# Fitting a helical minibinder to a HicB-like antitoxin

The site on this bacterial HicB-like antitoxin domain poses a mixed chemical problem. Its strands and loops carry exposed carboxylates, which are costly to take out of water, right beside aliphatic and aromatic side chains that are favorable to bury. A binder has to accommodate both on one compact surface.

Target sequence: MGKTRAYKVIFEPAEEGGYTVYVPSLPGCISEGDTYEEALANVKEAIKGWIEVSEQFGDEIPQSDVIVDVVEISLSDEQTA

Starting sequence of the 64-residue minibinder: PPFFLSRSARRIVRLAQRLNPRVRGKKMESAEELLRLAIEAYRAGDREAFHFYLNLYYFVIRRQ

Computed backbone of the complex, before any changes:
């Protein structure tokens, strides 16, 4: 194990209930759970495994460089000519 | 019970296919198939698909 890093994760409600979670900076690092807390615990395990496997192959560990922002838009009536 | 029948499997497969179109159309019916797909992806140099299949394999064996 090399370094400890913080990674941004994306939670999405699943159609069947529960959540899916993925890690944008670690391609293929995905998880799920029946609750938010379960999915969070599972993605932490997935991140650890992803890093361990990557290190065994001598690959460089990606750093989290994802930016999350909030954008406001207006959906009022469009003016047509 | 086979992994592909569980709601956990449906969640994971659906997400995987959305994030990586290259895994679409692959038969993911068992842990053995997932491991074979991971090895094939590794041999092909497809590191992203390798991680997807290995992650799915890990989920399947942990839940059986």
């Amino acid at each position: 194990m090399g370094k400890t890093r913080a990674y941004k994760v994306i939670f999405e409600p699943a159609e069947e209930g529960g959540y899916t979670v993925y890690v944008p900076s670690l391609p293929g690092c995905i998880s799920e759970g029946d609750t938010y807390e379960e999915a969070l615990a599972n993605v932490k395990e997935a991140i650890k495994g992803w890093i361990e496997v990557s290190e065994q192959f001598g690959d460089e560990i990606p750093q989290s460089d994802v930016i999350v922002d909030v954008v406001e838009i207006s959906l009022s009536d469009e003016q047509t000519a | 019970p086979p992994f592909f029948l569980s709601r956990s499997a449906r969640r994971i497969v659906r997400l995987a296919q959305r994030l990586n179109p290259r895994v679409r159309g692959k038969k993911m019916e068992s842990a053995e198939e997932l491991l074979r797909l991971a090895i094939e992806a590794y041999r092909a140099g497809d590191r992203e698909a390798f991680h997807f299949y290995l992650n799915l394999y890990y989920f399947v064996i942990r839940r059986q």

In the starting complex, the binder's first helix lay against the target's strands, with arginines facing acidic residues. Its third helix reached the target's helical patch around Trp50, Val53 and Phe57, joined by one tyrosine from the second helix. All structures here were modeled, and every outcome is a prediction rather than a measurement. Each trial mutated the binder and was compared with the running best, initially the starting design.

## Trial 1: A16G/Y42F

A16G/Y42F scored above the starting design and became the running best. In the binder's first helix, Gly16 only grazed target Ile30, as alanine had. In the second, Phe42 kept the tyrosine's packing against target Phe57. Elsewhere, binder Arg11, Phe52 and Phe59 lost contact with target Ala14, Gly28 and Ser31, respectively.

Removing a methyl group may have let the first helix settle differently, and removing a hydroxyl may have suited a nonpolar neighbor. Neither mutation was tried alone, so the credit could not be divided.

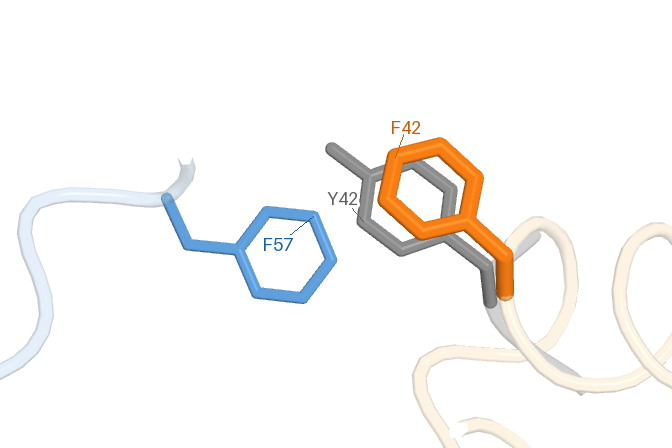
Y42F beside target Phe57, with the old side chain in gray, the new one in orange and the target in blue. The close-ups each come from a single predicted structure, whose polar contacts are dashed; a bond that most other predictions lack is treated as absent in the text.

## Trial 2: R47Q/L54R

R47Q/L54R was predicted to be tolerated, with no clear gain, and was not kept. Both positions lay in the third helix. Glutamine replaced binder Arg47's salt bridge to target Asp59 with a hydrogen bond, while Arg54 packed against target Val53 as leucine had. An amide can still donate to a carboxylate, and arginine's stem is nonpolar, so each replacement plausibly covered its predecessor's job.

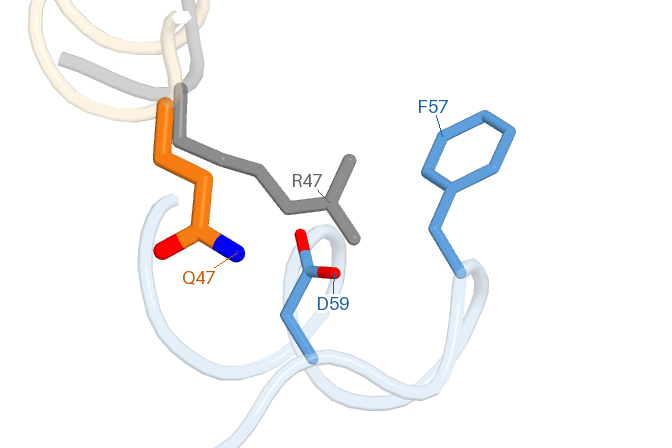
R47Q with target Phe57 and Asp59.

## Trial 3: H51Y/F52T

With H51Y/F52T, the design scored far below the running best and was discarded. No reliable binding arrangement emerged. In the third helix, binder His51 had hydrogen-bonded to target Trp50 and packed against Trp50, Val53 and Ser54, while binder Phe52 had rested on target Ile30. Tyrosine is longer than histidine and lacks its ring nitrogens, and threonine offers much less nonpolar surface than phenylalanine. Either change could have been responsible.

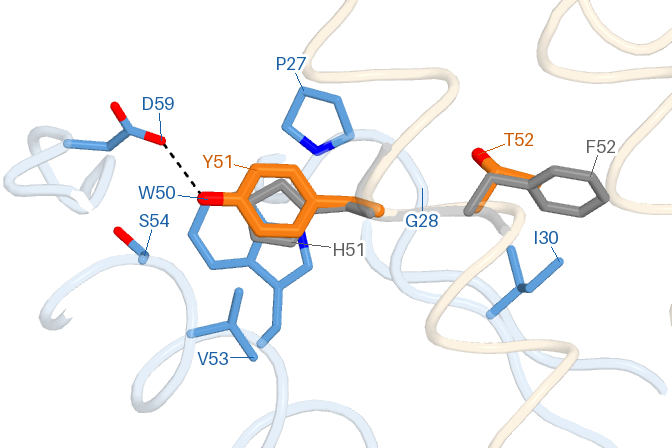
H51Y/F52T among target Pro27, Gly28, Ile30, Trp50, Val53, Ser54 and Asp59.

## Trial 4: Y58R

The single mutation Y58R was predicted to be advantageous and joined A16G/Y42F in the running best. Binder Tyr58, in the third helix, had made no consistent contact with the target, whereas arginine packed against target Gly49. Glycine leaves an open patch on a helix that a flexible side chain can cover, and positive charge may suit this acidic target. Removing the tyrosine could also have mattered in itself.

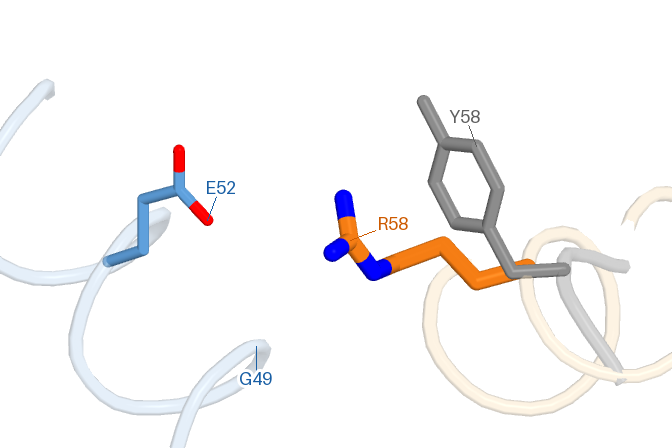
Y58R near target Gly49 and Glu52.

## Trial 5: Q17E/R63H

Q17E/R63H scored level with the running best, which stayed as it was. Neither binder position 17, in the first helix, nor position 63, in the terminal loop, engaged the target steadily before or after. Arg63's initial salt bridge to target Glu32 was already absent. The pair made the binder less positive, apparently at little cost this far from direct pairing.

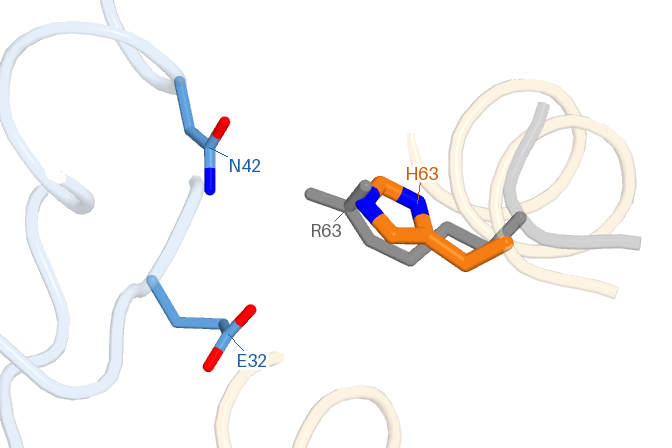
R63H with target Glu32 and Asn42.

## Trial 6: R63H

On its own, R63H was expected neither to help nor to hurt, and it was not adopted here. Histidine, like arginine, found no lasting partner on the target. Comparison with the previous trial suggested that Q17E had also been roughly neutral, rather than one mutation having masked the other.

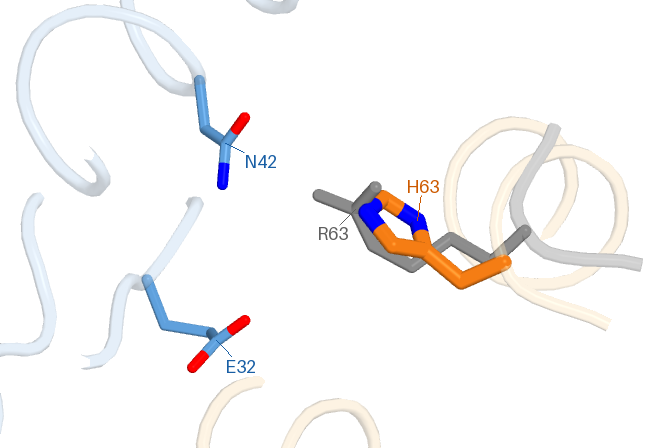
The lone R63H mutation near target Glu32 and Asn42.

## Trial 7: A49S

A49S was predicted to be tolerated but offered no advantage, so the running best kept alanine. Although binder position 49 lay between contacting residues of the third helix, neither side chain reached the target consistently. Neighbors in a helix point in different directions, which probably explains why an added hydroxyl mattered so little.

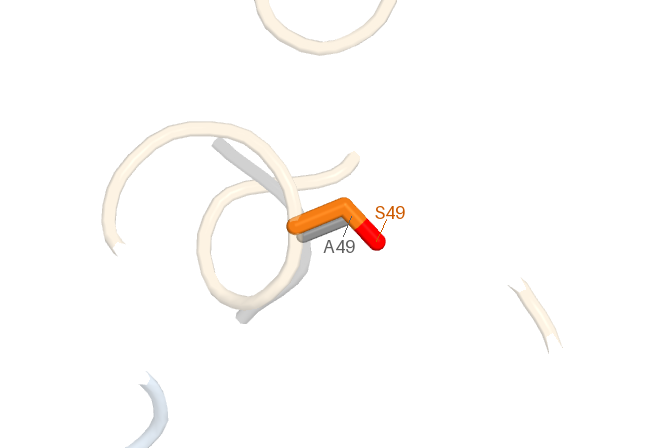
A49S, with no target residue close enough to be drawn.

## Trial 8: E48D/F52Q

E48D/F52Q was predicted to be severely damaging and was dropped. The complex could no longer be modeled with confidence. Binder Glu48 had packed against target Pro27, and binder Phe52 against target Ile30. Aspartate shortens the stem available to meet proline, while glutamine puts a polar amide where an aromatic ring had been. As in trial 3, losing Phe52 accompanied a large decline, but a second mutation again clouded the cause.

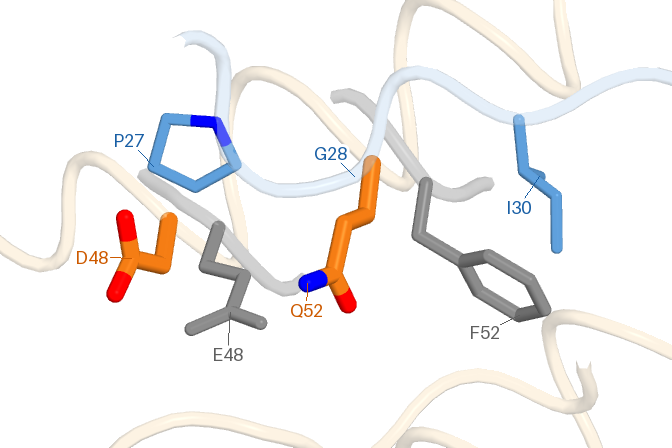
E48D/F52Q facing target Pro27, Gly28 and Ile30.

## Trial 9: I12V

The conservative mutation I12V scored below the running best and was not retained. In the first helix, binder Val12 still packed against target Ile30, Ser31 and Glu32, just as isoleucine had. The identity of the neighbors therefore did not explain the loss. Valine is one carbon smaller and presumably filled the space over this strand less completely.

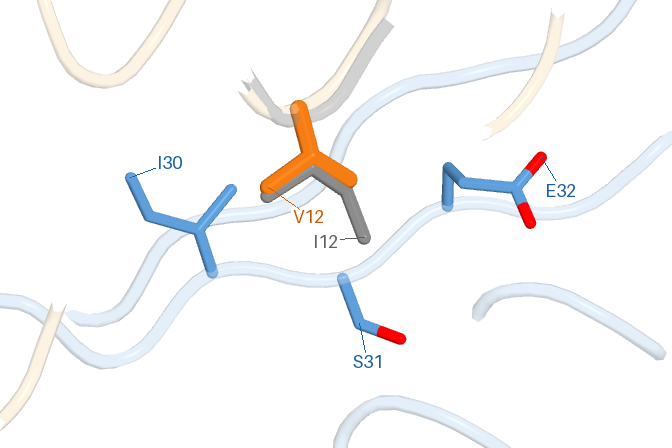
I12V against target Ile30, Ser31 and Glu32.

## Trial 10: R58L/V60I

The running best was unchanged after R58L/V60I, which scored about the same. Leucine gave up binder Arg58's contact with target Gly49, and binder position 60, also in the third helix, stayed clear of the target with either side chain. Unless Ile60 compensated, neither the charge nor the Gly49 contact was essential. The gain in trial 4 may thus have owed something to tyrosine's removal.

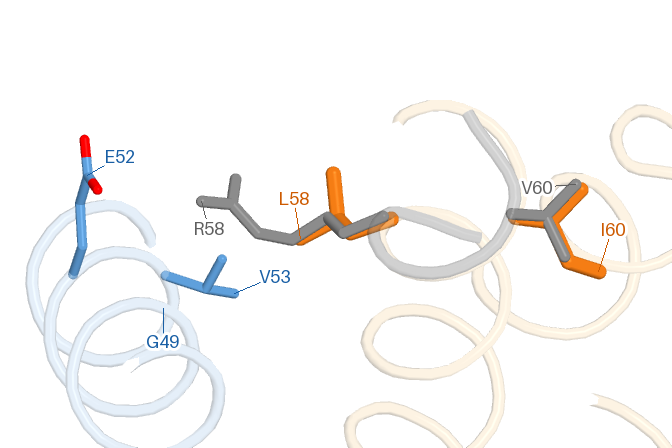
R58L/V60I with target Gly49, Glu52 and Val53.

## Trial 11: R18N/H51I

R18N/H51I was expected to hurt substantially and was rejected. The models gave no trustworthy placement for this variant. Binder Arg18, in the first helix, had formed a salt bridge with target Glu12, and asparagine is both shorter and uncharged. Isoleucine could not reproduce binder His51's hydrogen bond to target Trp50 or its flat shape. With both helices altered, the loss could not be assigned to either.

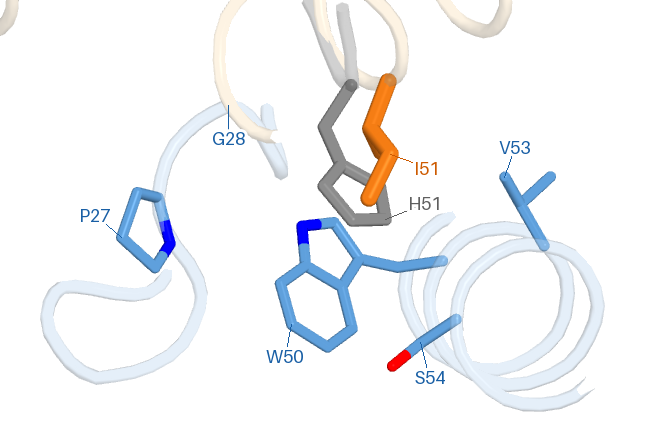
H51I beside target Pro27, Gly28, Trp50, Val53 and Ser54.

## Trial 12: R18L

R18L scored below the running best, so arginine stayed. Leucine lost the salt bridge to target Glu12 and made no stable contact in its place. Binder Asn55 gained a hydrogen bond to the backbone of target Gly28, which evidently did not make up the difference. This single mutation supported a preference for a long, positive side chain at binder position 18.

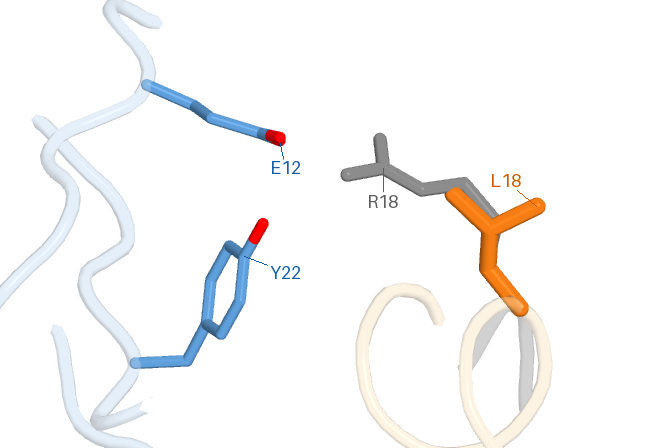
R18L near target Glu12 and Tyr22.

## Trial 13: R11K/I12P

A large drop accompanied R11K/I12P, which scored far below the running best and was set aside. Its position on the target was uncertain. Binder Arg11 had formed salt bridges with target Glu32 and Asp34, hydrogen-bonded to the Gly17 backbone, and packed against Thr20 and Glu32. Lysine keeps the charge but lacks the broad guanidinium group that can serve several acceptors together. Proline, besides replacing binder Ile12's packing surface, removes a backbone hydrogen-bond donor and may have distorted the first helix.

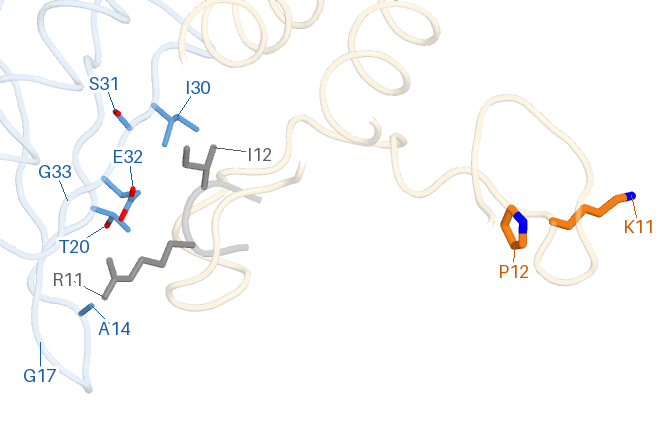
R11K/I12P laid onto the earlier design's pose, with target Ala14, Gly17, Thr20, Ile30, Ser31, Glu32 and Gly33.

## Trial 14: G16S

G16S was predicted to be strongly damaging, and glycine was retained. Binder Ser16 only brushed target Ile30, as glycine had, but contacts shifted elsewhere. Binder His51 lost its packing against target Ser54, while binder Phe52 met target Gly28 and binder Arg63 paired with target Glu32.

These changes did not readily explain so large a decline. One inference is that position 16 had little room, particularly for a hydroxyl beside a nonpolar residue. That would fit the earlier move from alanine to glycine without proving its contribution.

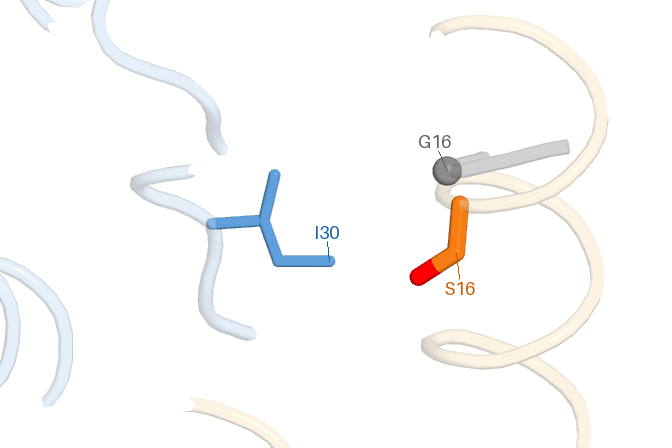
G16S next to target Ile30.

## Trial 15: E33D/R63H

E33D/R63H scored above the running best, and both mutations were carried forward. Binder position 33, in the second helix, had no persistent target contact as either acid. Binder His63 lightly touched target Asn42, where arginine had lacked a steady partner, and binder Asn55 gained a hydrogen bond to the target's Gly28 backbone.

Because R63H alone had been neutral in the same background, the gain appeared to require E33D, either by itself or together with histidine. The mechanism was unclear, since the Asn55 bond had also appeared in the lower-scoring R18L variant.

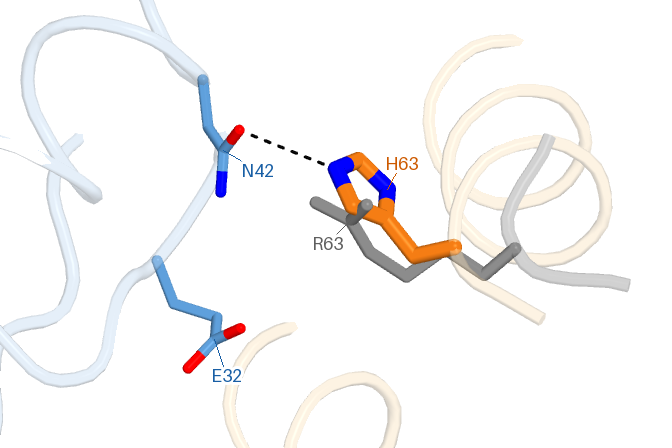
R63H in the E33D/R63H variant, with target Glu32 and Asn42.

## Trial 16: R18K/L19A

R18K/L19A was expected to hurt considerably and was not kept. Despite its positive charge, binder Lys18 did not maintain the salt bridge to target Glu12. Binder Ala19 lost leucine's packing against target Tyr22, and binder Asn55's bond to the target's Gly28 backbone disappeared. Both replacements were shorter, suggesting that this end of the first helix depended on reach, though their separate costs were unknown.

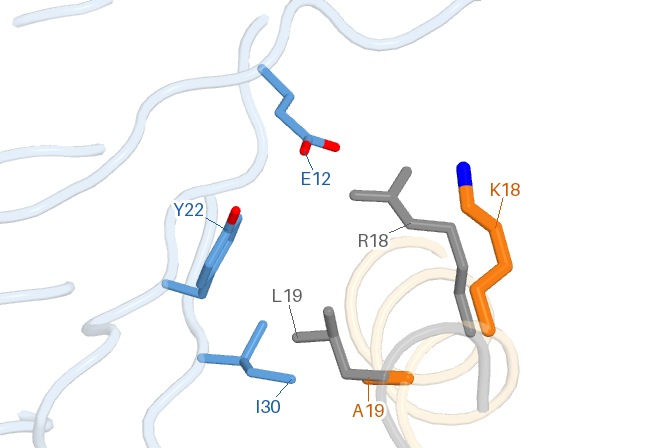
R18K/L19A with target Glu12, Tyr22 and Ile30.

## Trial 17: L15N/R58T

The L15N/R58T variant scored far below the running best and was abandoned. Binder Leu15, in the first helix, had packed against target Tyr22 and Ile30. Asparagine instead packed against and hydrogen-bonded to target Thr20. Binder Thr58 lost arginine's by now marginal contacts with target Gly49 and Val53.

A new hydrogen bond was probably a poor exchange for covering a nonpolar patch. Position 58 had tolerated leucine, making L15N the likelier cause, although threonine's weak helix preference could have contributed.

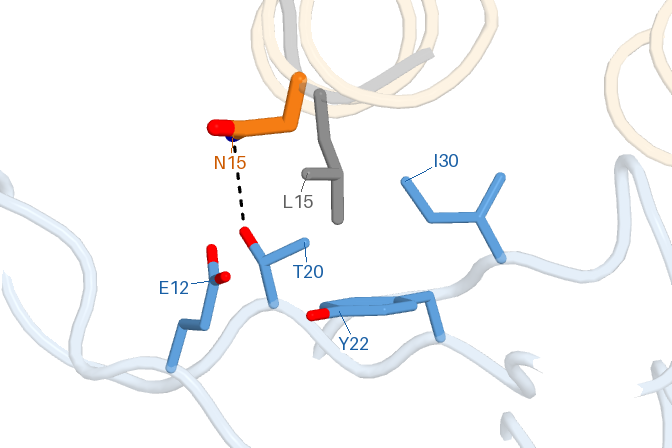
L15N among target Glu12, Thr20, Tyr22 and Ile30.

## Trial 18: I12S/H51K

I12S/H51K was predicted to be highly damaging, leaving the running best in place. No dependable model of the complex resulted. Serine removed most of the nonpolar bulk that binder Ile12 had laid over target Ile30, Ser31 and Glu32. Lysine replaced binder His51's ring with a flexible, charged chain beside target Trp50 and Val53. The earlier I12V result made a cost at position 12 plausible, but the share due to His51 remained unresolved.

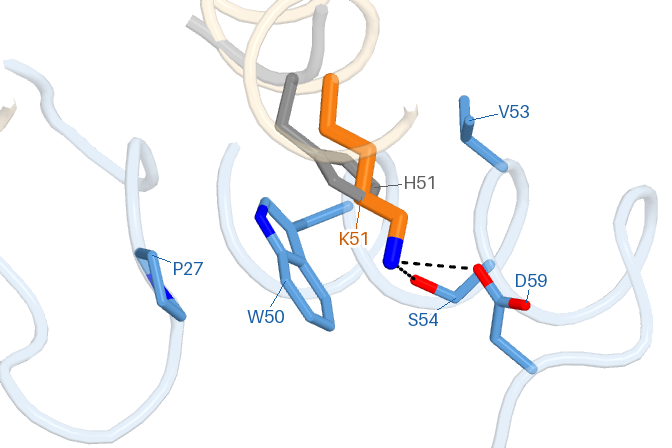
H51K near target Pro27, Trp50, Val53, Ser54 and Asp59.

## The final design

The overall best came from trial 15 and carried A16G/E33D/Y42F/Y58R/R63H. It scored far above the starting design, and its interface was modeled with confidence.

Final sequence: PPFFLSRSARRIVRLGQRLNPRVRGKKMESAEDLLRLAIEAFRAGDREAFHFYLNLYRFVIRHQ

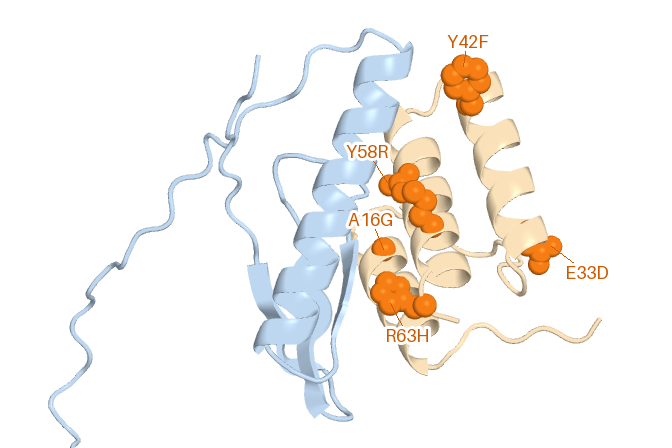
The whole final complex, with the target in pale blue, the binder in pale orange and the side chains that differ from the start as orange spheres.

## What this target wants from a binder

Along the target's strands and adjoining loop, the predictions favored arginines flanking a nonpolar center. In the final model, binder Arg11 paired with target Glu16, Glu32 and Asp34, binder Arg14 with target Glu16, and binder Arg18 with target Glu12. Binder Ser8 hydrogen-bonded to target Glu32. Binder Ile12, Leu15 and Leu19 covered the target's Ile30 and Tyr22 region, with glycine favored over serine at binder position 16. Single mutations gave the clearest support for Ile12, Gly16 and Arg18.

Across the rest of the site, the models favored binder Phe42 and Phe50 against target Phe57, binder His51 against target Trp50, and binder Phe52 against target Ile30. Binder Asn55 supplied hydrogen bonds to the backbone of target Gly28 and Ile30. Every variant that replaced His51 or Phe52 fared much worse, although each carried a second mutation. Binder positions 17, 47, 49, 54 and 60 accepted the alternatives tried, and position 58 did better with arginine than with tyrosine.

The predictions argued against shrinking the nonpolar contacts or making them polar, shortening the arginines on the first helix, and placing proline within it. They favored preserving shape and reach at these positions, even when a replacement kept the same charge or offered a new hydrogen bond.